The target is alpha-ribazole-5'-phosphate phosphatase from Actibacterium pelagium: MSLIRHAPAQDGGCLAGRRDVPAHPGDAAQIEALQALLGQPDVLISSPAQRCLQTTNMLWPDLKPTEVPSLWEQDFGDWEGTPYGELPDIGLLATSELAAHRPPNGESFNDLRHRISEGLKNHIGKDATIICHAGVIRAALSWALDLGPSALSFAIEPLSLTQIELTSAGNRATRVNWTVS

The starting design is a 75-residue minibinder: GRRRRLRLDILSRSPRPDGSVRAHAHMRLIDDDGRPLLDGENSVIIPPDEAEAAANDPRLEFEIGASPGFLAESS

Structure prediction before any mutation:
Amino acid sequence: MSLIRHAPAQDGGCLAGRRDVPAHPGDAAQIEALQALLGQPDVLISSPAQRCLQTTNMLWPDLKPTEVPSLWEQDFGDWEGTPYGELPDIGLLATSELAAHRPPNGESFNDLRHRISEGLKNHIGKDATIICHAGVIRAALSWALDLGPSALSFAIEPLSLTQIELTSAGNRATRVNWTVS
Amino acid sequence: GRRRRLRLDILSRSPRPDGSVRAHAHMRLIDDDGRPLLDGENSVIIPPDEAEAAANDPRLEFEIGASPGFLAESS
Repeated sequence: MSLIRHAPAQDGGCLAGRRDVPAHPGDAAQIEALQALLGQPDVLISSPAQRCLQTTNMLWPDLKPTEVPSLWEQDFGDWEGTPYGELPDIGLLATSELAAHRPPNGESFNDLRHRISEGLKNHIGKDATIICHAGVIRAALSWALDLGPSALSFAIEPLSLTQIELTSAGNRATRVNWTVS
Repeated sequence: GRRRRLRLDILSRSPRPDGSVRAHAHMRLIDDDGRPLLDGENSVIIPPDEAEAAANDPRLEFEIGASPGFLAESS
């Protein structure tokens, strides 16, 4: 499976999560590299978020993705719309504690991991190309490779490519947060 | 316990304005049974202090999950 994070969000420097903000135009060199590497995918899936749908159109304007609501970003609840520099300081947490922390009226990363593991199992073939969100890609790595909360350590940049081979012999990530430069 | 160390064989470095470094690397992580969980290409952001200390090292290692930030990927 190939997972691509959407192009940079028009979030105004504020946490988006479930806020349906549009994307800025993606970096042309990265778009061209993704097109060259992936060609025209036979199975194209997207989060319903506007920023993800716009990104599918940048990469493959002649394709219509299947929208899968369970692939939406972590719901950050009351923290959504807060400038990144003004987010609550919850202190220095171990990875497991951070993954369990639930913003008021939102999801923790562990809640997201559960939602994504069910969504990937039930709705998506192993050769799919998926346009989604940073948290979703971390959750996919956690699910596929049995990394638990440790997948929070991975940077997942806009328009990056993460590729996971799913086989009967085991699962393996062959690209994580890949960019052309 | 499963203490997992990611090995990065550095292919290139590109400095960023804040003193951090983008690195492209061949990543490798092997489970306890000798199976590769991560084996391929990775792009990582190396923090300014670590980037300065290891500016010419051909290989980096770090423990996965040791120091995640809620916004580690964003600036």

The site centers on a strand near the target's C-terminus, where Ala173, Thr174 and Val176 form backbone hydrogen bonds with the binder's third strand. Beside it lies a hydrophobic patch around target Leu145 and Phe154, while target Glu157 offers a negative charge. All structures and changes in binding described here come from computation, not measurement.

## Design 1: H24N/L38Y/E41Y

What do two tyrosines on the third strand and an asparagine on the second do? The design ranks far worse than the start and cannot be placed reliably. Originally, binder Leu38 sits in the hydrophobic patch, Glu41 forms a salt bridge with target Arg175, and His24 touches target Ser181. Crowding or the lost charge could be responsible.

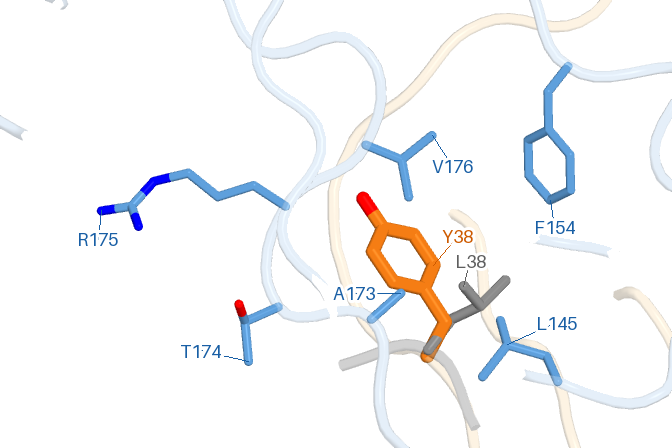
L38Y near target Leu145, Phe154 and Ala173, with the old side chain gray, the new one orange and target residues blue. Throughout, dashed lines are the polar contacts of just the one model drawn; the description keeps to bonds found in a majority of the models.

## Design 2: A66I/P68A

How does a binder loop respond to isoleucine and alanine? The predicted loss is large, with no dependable binding position. Binder Ala66 and Pro68 only graze the target near Thr95, so contacts explain little. Removing proline may change the loop's shape.

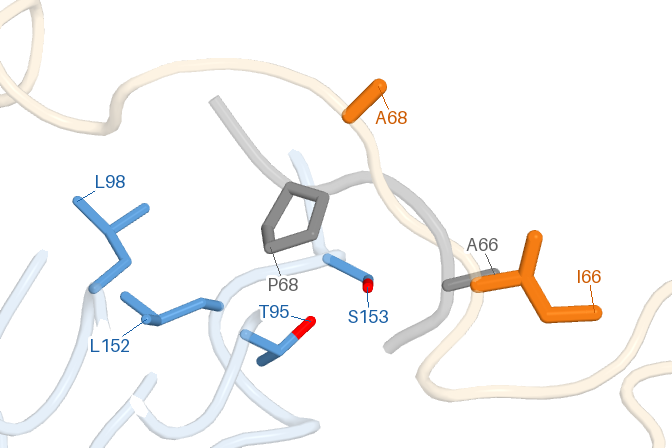
P68A and A66I laid onto the earlier pose, near target Thr95, Leu98 and Ser153.

## Design 3: R4I/E41F/S43Q

What if two charged residues turn hydrophobic and a serine becomes glutamine? This is computed to be strongly unfavorable, and the placement becomes uncertain. The new side chains cannot reproduce the hydrogen bonds from binder Arg4 to the target's Asp146 backbone or from binder Glu41 to target Trp178, which may contribute.

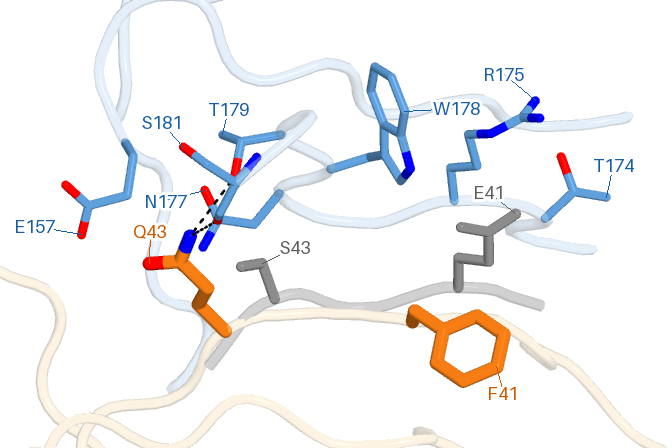
S43Q and E41F beside target Arg175, Asn177 and Trp178.

## Design 4: D39Q/N42Y/S43K

Do larger side chains suit the binder's pairing strand? Together they are predicted to be very damaging, and no clear complex emerges. In the start, binder Asp39 pairs with target Ala173, while Asn42 and Ser43 bond to the backbone of target Val176. Extra bulk may obstruct that close approach.

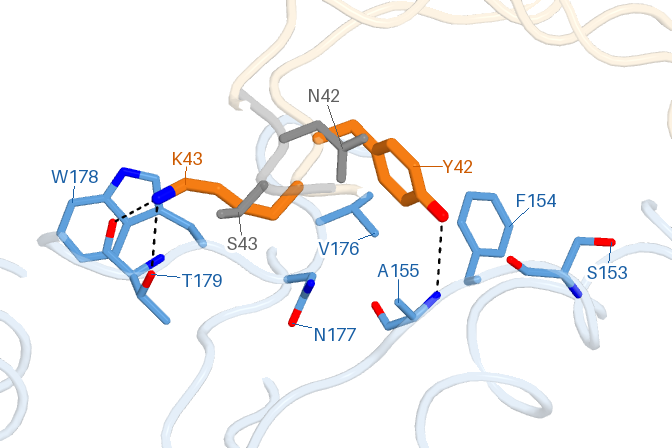
S43K and N42Y near target Phe154, Val176 and Asn177.

## Design 5: G69K/F70L/L71W

What comes of rewriting a stretch near the binder's tail? It ranks worse, so the start remains the best design so far. The old residues brush target Leu98 and Tyr84, whereas their replacements find no lasting partner. Binder Ile64 also leaves target Phe154, perhaps outweighing contacts gained along the strands.

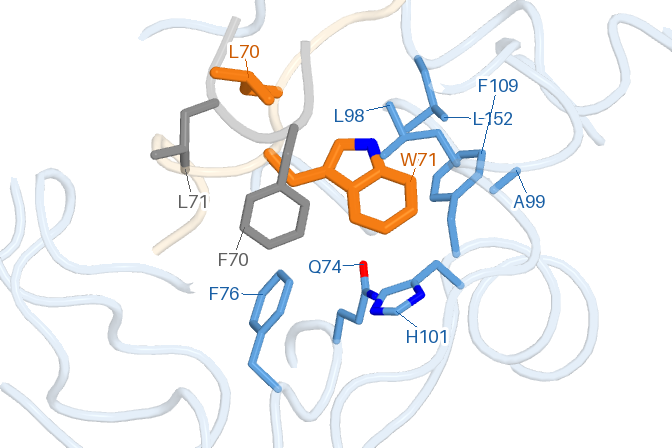
L71W and F70L with target Phe76, Leu98 and Phe109.

## Design 6: L38I/I64L/G65N

Does it matter if leucine and isoleucine trade places and a loop glycine becomes asparagine? The modelled interface improves greatly, and all three substitutions are carried forward. Binder Ile38 keeps the contacts with target Leu145, Phe154 and Ala173 and adds Val176. In the loop, Leu64 stays against target Phe154 and gains a backbone hydrogen bond to Ser153, while binder Asn65 bonds to target Ser150. A closer fit around the hydrophobic patch is plausible, though no single substitution can take the credit.

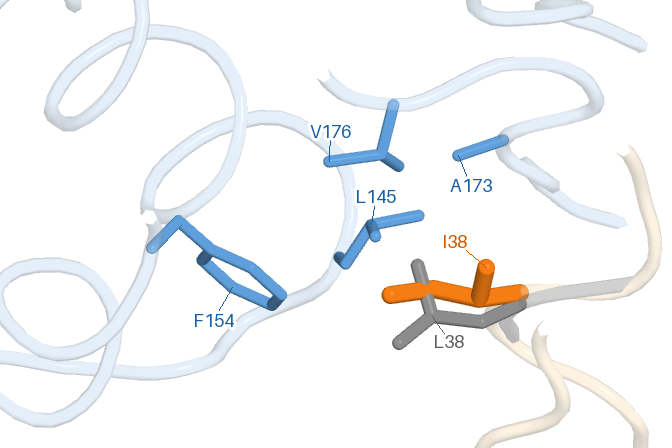
L38I among target Leu145, Phe154, Ala173 and Val176.

## Design 7: R4W/G40E/A72P

What happens when tryptophan, glutamate and proline fill lightly engaged positions? The result ranks far below design 6, without a trustworthy placement. The old contacts are too faint to explain this. Binder Gly40 does lie in the pairing strand, by target Ala173 and Thr174, where a side chain might not fit.

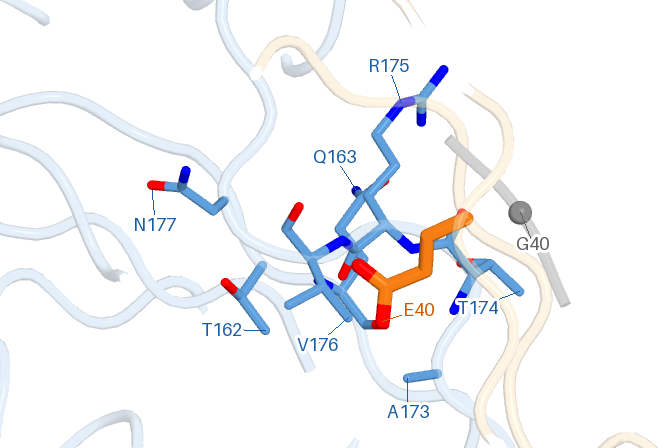
G40E laid onto the earlier pose, near target Ala173, Thr174 and Arg175.

## Design 8: H24R/N42A/A66D

How do arginine and alanine in the strands combine with aspartate in the loop? They bring a predicted gain, making this the best design so far. Binder Ala42 rests against target Val176, replacing asparagine's hydrogen bond with a nonpolar contact, and neighboring Ser43 gains backbone pairing with the same valine. Binder Arg24 keeps touching target Ser181, while position 66 loses its bond to target Ser153. The small alanine may let the strands settle together, but its effect is not isolated.

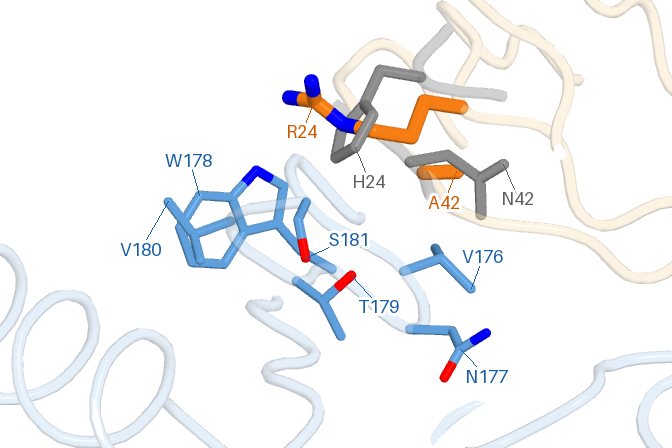
H24R and N42A along target Val176 to Ser181.

## Design 9: R4N/L71W/S75Y

What do aromatics in the tail and asparagine on the first strand change? The ranking is about the same, and design 8 stays. Binder residue 71 moves from target Trp79 to Ser153 and Phe154, while residue 75 gives up its backbone hydrogen bonds to the target. The gains and losses may cancel, or the tail may matter little.

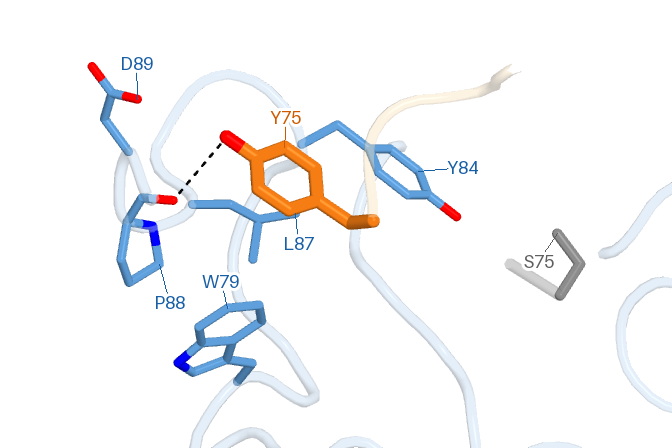
S75Y near target Trp79 and Tyr84, with the old binder laid onto the new pose.

## Design 10: P36V/S43V

Does valine suit either end of the paired segment? The pair is predicted to be advantageous and joins the best design so far. Binder Val36 lies against target Arg172, as proline did. Val43 loses some of serine's hydrogen bonding to target Asn177 but still pairs with target Val176. New contacts do not explain the gain; valine's preference for extended backbones may steady the strand.

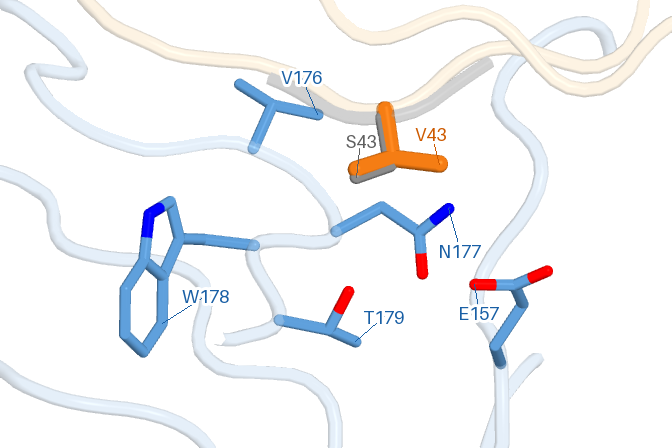
S43V beside target Val176, Asn177 and Trp178.

## Design 11: A42I/V43L

What about larger hydrophobic residues on that strand? The modelled interface deteriorates relative to design 10. Binder Ile42 now reaches target Phe154 and Leu43 reaches target Trp178, but binder Leu64 loses its hold on Phe154. The added bulk may displace a more useful contact.

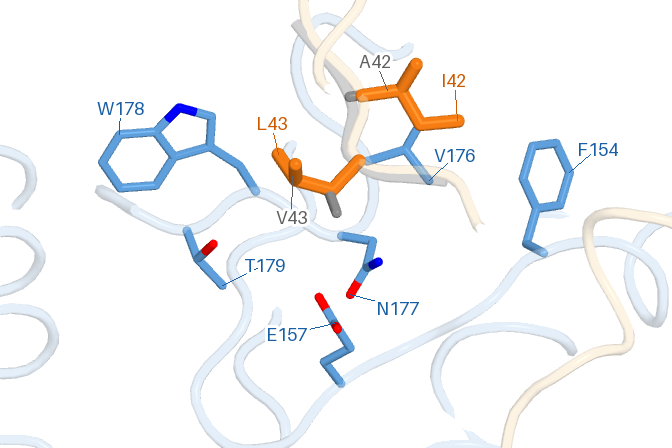
V43L and A42I near target Phe154, Val176 and Trp178.

## Design 12: R22K/I38F/N65E

How does a ring facing the patch fare alongside a new lysine and glutamate? This design ranks much worse. Binder Phe38 lies along the target strand and misses Leu145 and Phe154, suggesting that the ring fits poorly where isoleucine sat. Binder Lys22 retains the salt bridge to target Glu157 but lacks arginine's bond to the backbone of target Ser181.

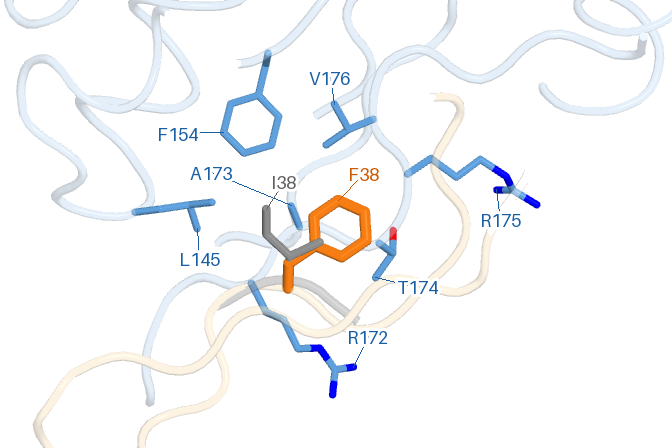
I38F with target Leu145, Phe154 and Arg172 to Val176.

## Design 13: I38E/I45T/E73M

What if two strand isoleucines become polar and the tail gains methionine? A large predicted loss follows, leaving the binder's position unresolved. Binder Ile45 and Glu73 have little contact to lose, so the likeliest cause is Glu38, which would bury a charge against target Leu145 and Phe154.

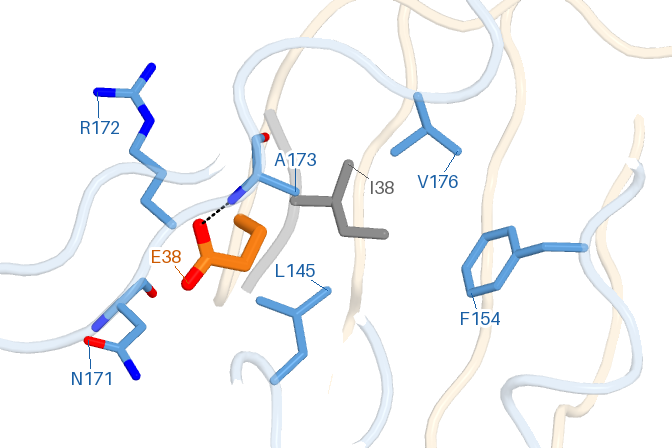
I38E near target Leu145, Phe154 and Val176.

## Design 14: R22L/R24E/E41D

Can the binder trade two arginines away and shorten a glutamate? The combination is computed to be highly unfavorable. Binder Leu22 loses arginine's links to target Glu157, Thr179 and Ser181, and Glu24 only skims Thr179. Binder Asp41 preserves backbone pairing but no longer reaches target Trp178. Strand pairing alone appears insufficient.

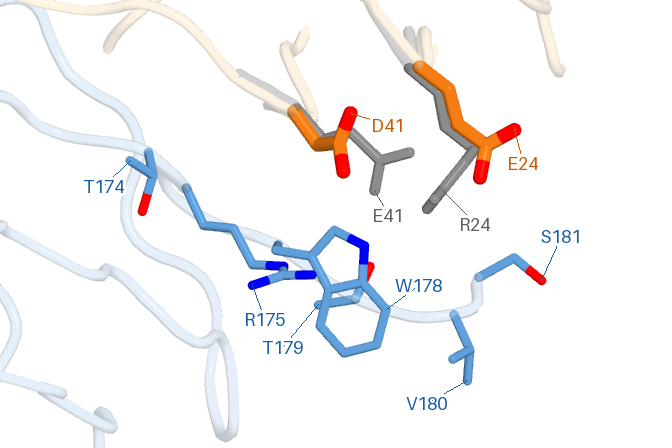
E41D and R24E near target Arg175, Trp178 and Thr179.

## Design 15: R4Y/I38V/E73N

What does a smaller residue at the patch do, together with tyrosine and asparagine elsewhere? The set is predicted to be tolerated, with no real change, and is not kept. Binder Val38 holds on to target Ala173 but loses the rest of the patch. Binder Tyr4 keeps arginine's contacts and adds target Ser150, possibly compensating.

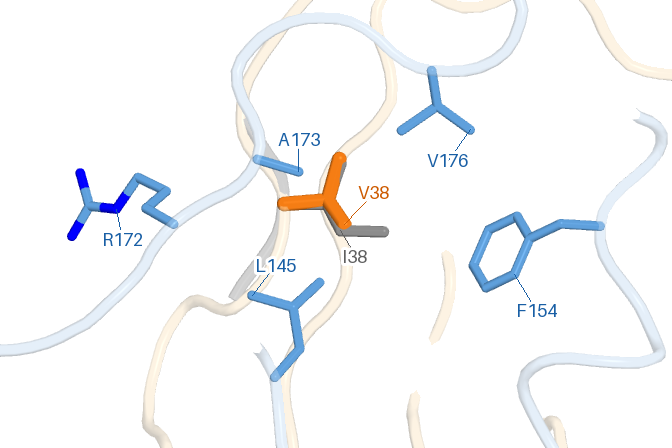
I38V among target Leu145, Phe154 and Ala173.

## Design 16: R22F/I38L/L64Y

How does restoring Leu38 work with two new aromatics? It ranks far behind design 10, and no reliable arrangement is found. Leucine fits the patch in the start, so suspicion falls more on binder Phe22, which cannot form a salt bridge with target Glu157, or Tyr64, which may bring a hydroxyl near target Phe154.

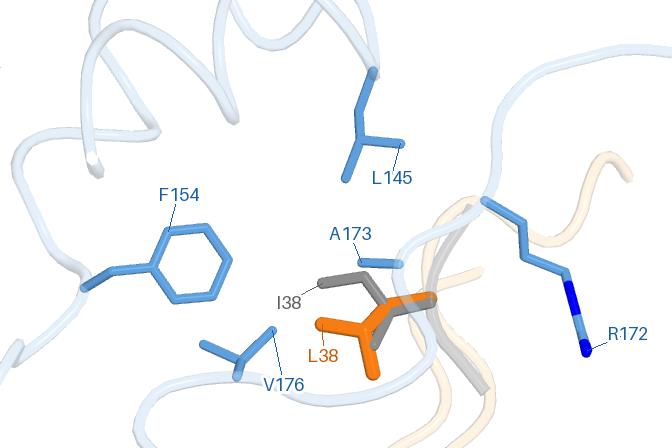
I38L beside target Leu145, Phe154 and Val176.

## Design 17: R22Y/I38F/A72L

Do aromatics on the second and third strands, plus a tail leucine, suit the site? They are predicted to be severely damaging, with the binding position left in doubt. Binder Ala72 only brushes target Ser153. More probable causes are removing binder Arg22's charge opposite target Glu157 and enlarging Ile38.

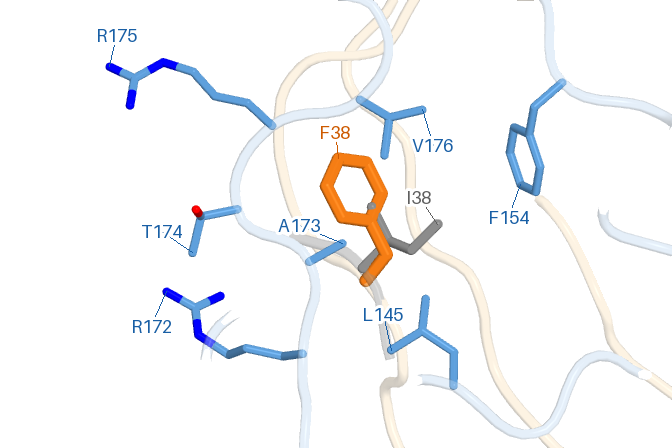
I38F near target Leu145, Phe154 and Ala173.

## Design 18: L64F/D66E/E73D

What follows from phenylalanine in the loop and an exchange of acidic residues? The modelled interface ranks about level with design 10, which stays. Binder Phe64 covers target Ser150 and Phe154 as leucine does. New hydrogen bonds from binder Glu66 to target Thr95 and Ser96, and from binder Asp73's backbone to target Arg138, bring no net predicted benefit.

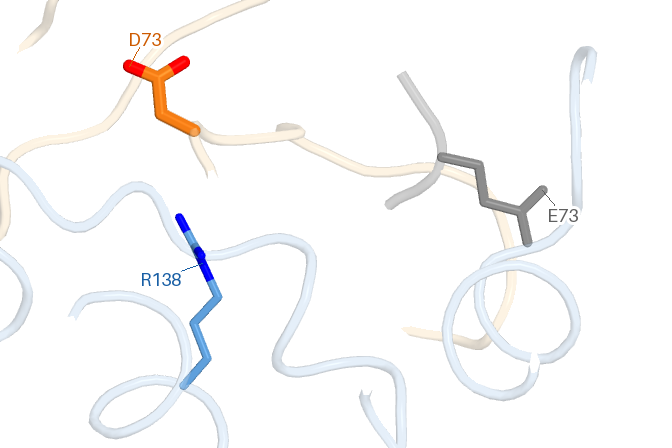
E73D and target Arg138, with the old binder laid onto the new pose.

## What the predictions favor

The best design overall is design 10, which ranks far better than the start and has a confidently predicted interface. It carries H24R/P36V/L38I/N42A/S43V/I64L/G65N/A66D.

Its sequence is: GRRRRLRLDILSRSPRPDGSVRARAHMRLIDDDGRVLIDGEAVVIIPPDEAEAAANDPRLEFELNDSPGFLAESS

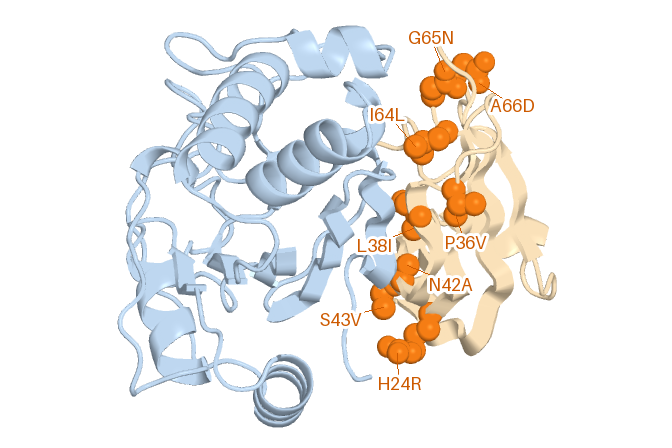
The final complex, with the target pale blue, the binder pale orange and side chains that differ from the start as orange spheres.

Because substitutions come in groups, preferences at single positions are inferences. The predictions favor a binder strand, residues 37 to 43, paired with target Ala173 to Asn177. Compact side chains suit it: glycine at 40, alanine at 42 and valine at 43, with another valine just before it at 36.

Against target Leu145 and Phe154, they favor an aliphatic residue at binder position 38, with isoleucine making the fullest contact and valine tolerated. Leucine or phenylalanine at binder position 64 adds cover for Phe154. On the polar side, they favor binder Arg22 opposite target Glu157 and binder Glu41 reaching target Trp178; every design that replaces either ranks far worse.

Extra contacts from the binder's tail show little predicted value. The changes to avoid are a ring or a charge at binder position 38, added bulk along the paired strand, and the loss of Arg22 or Glu41.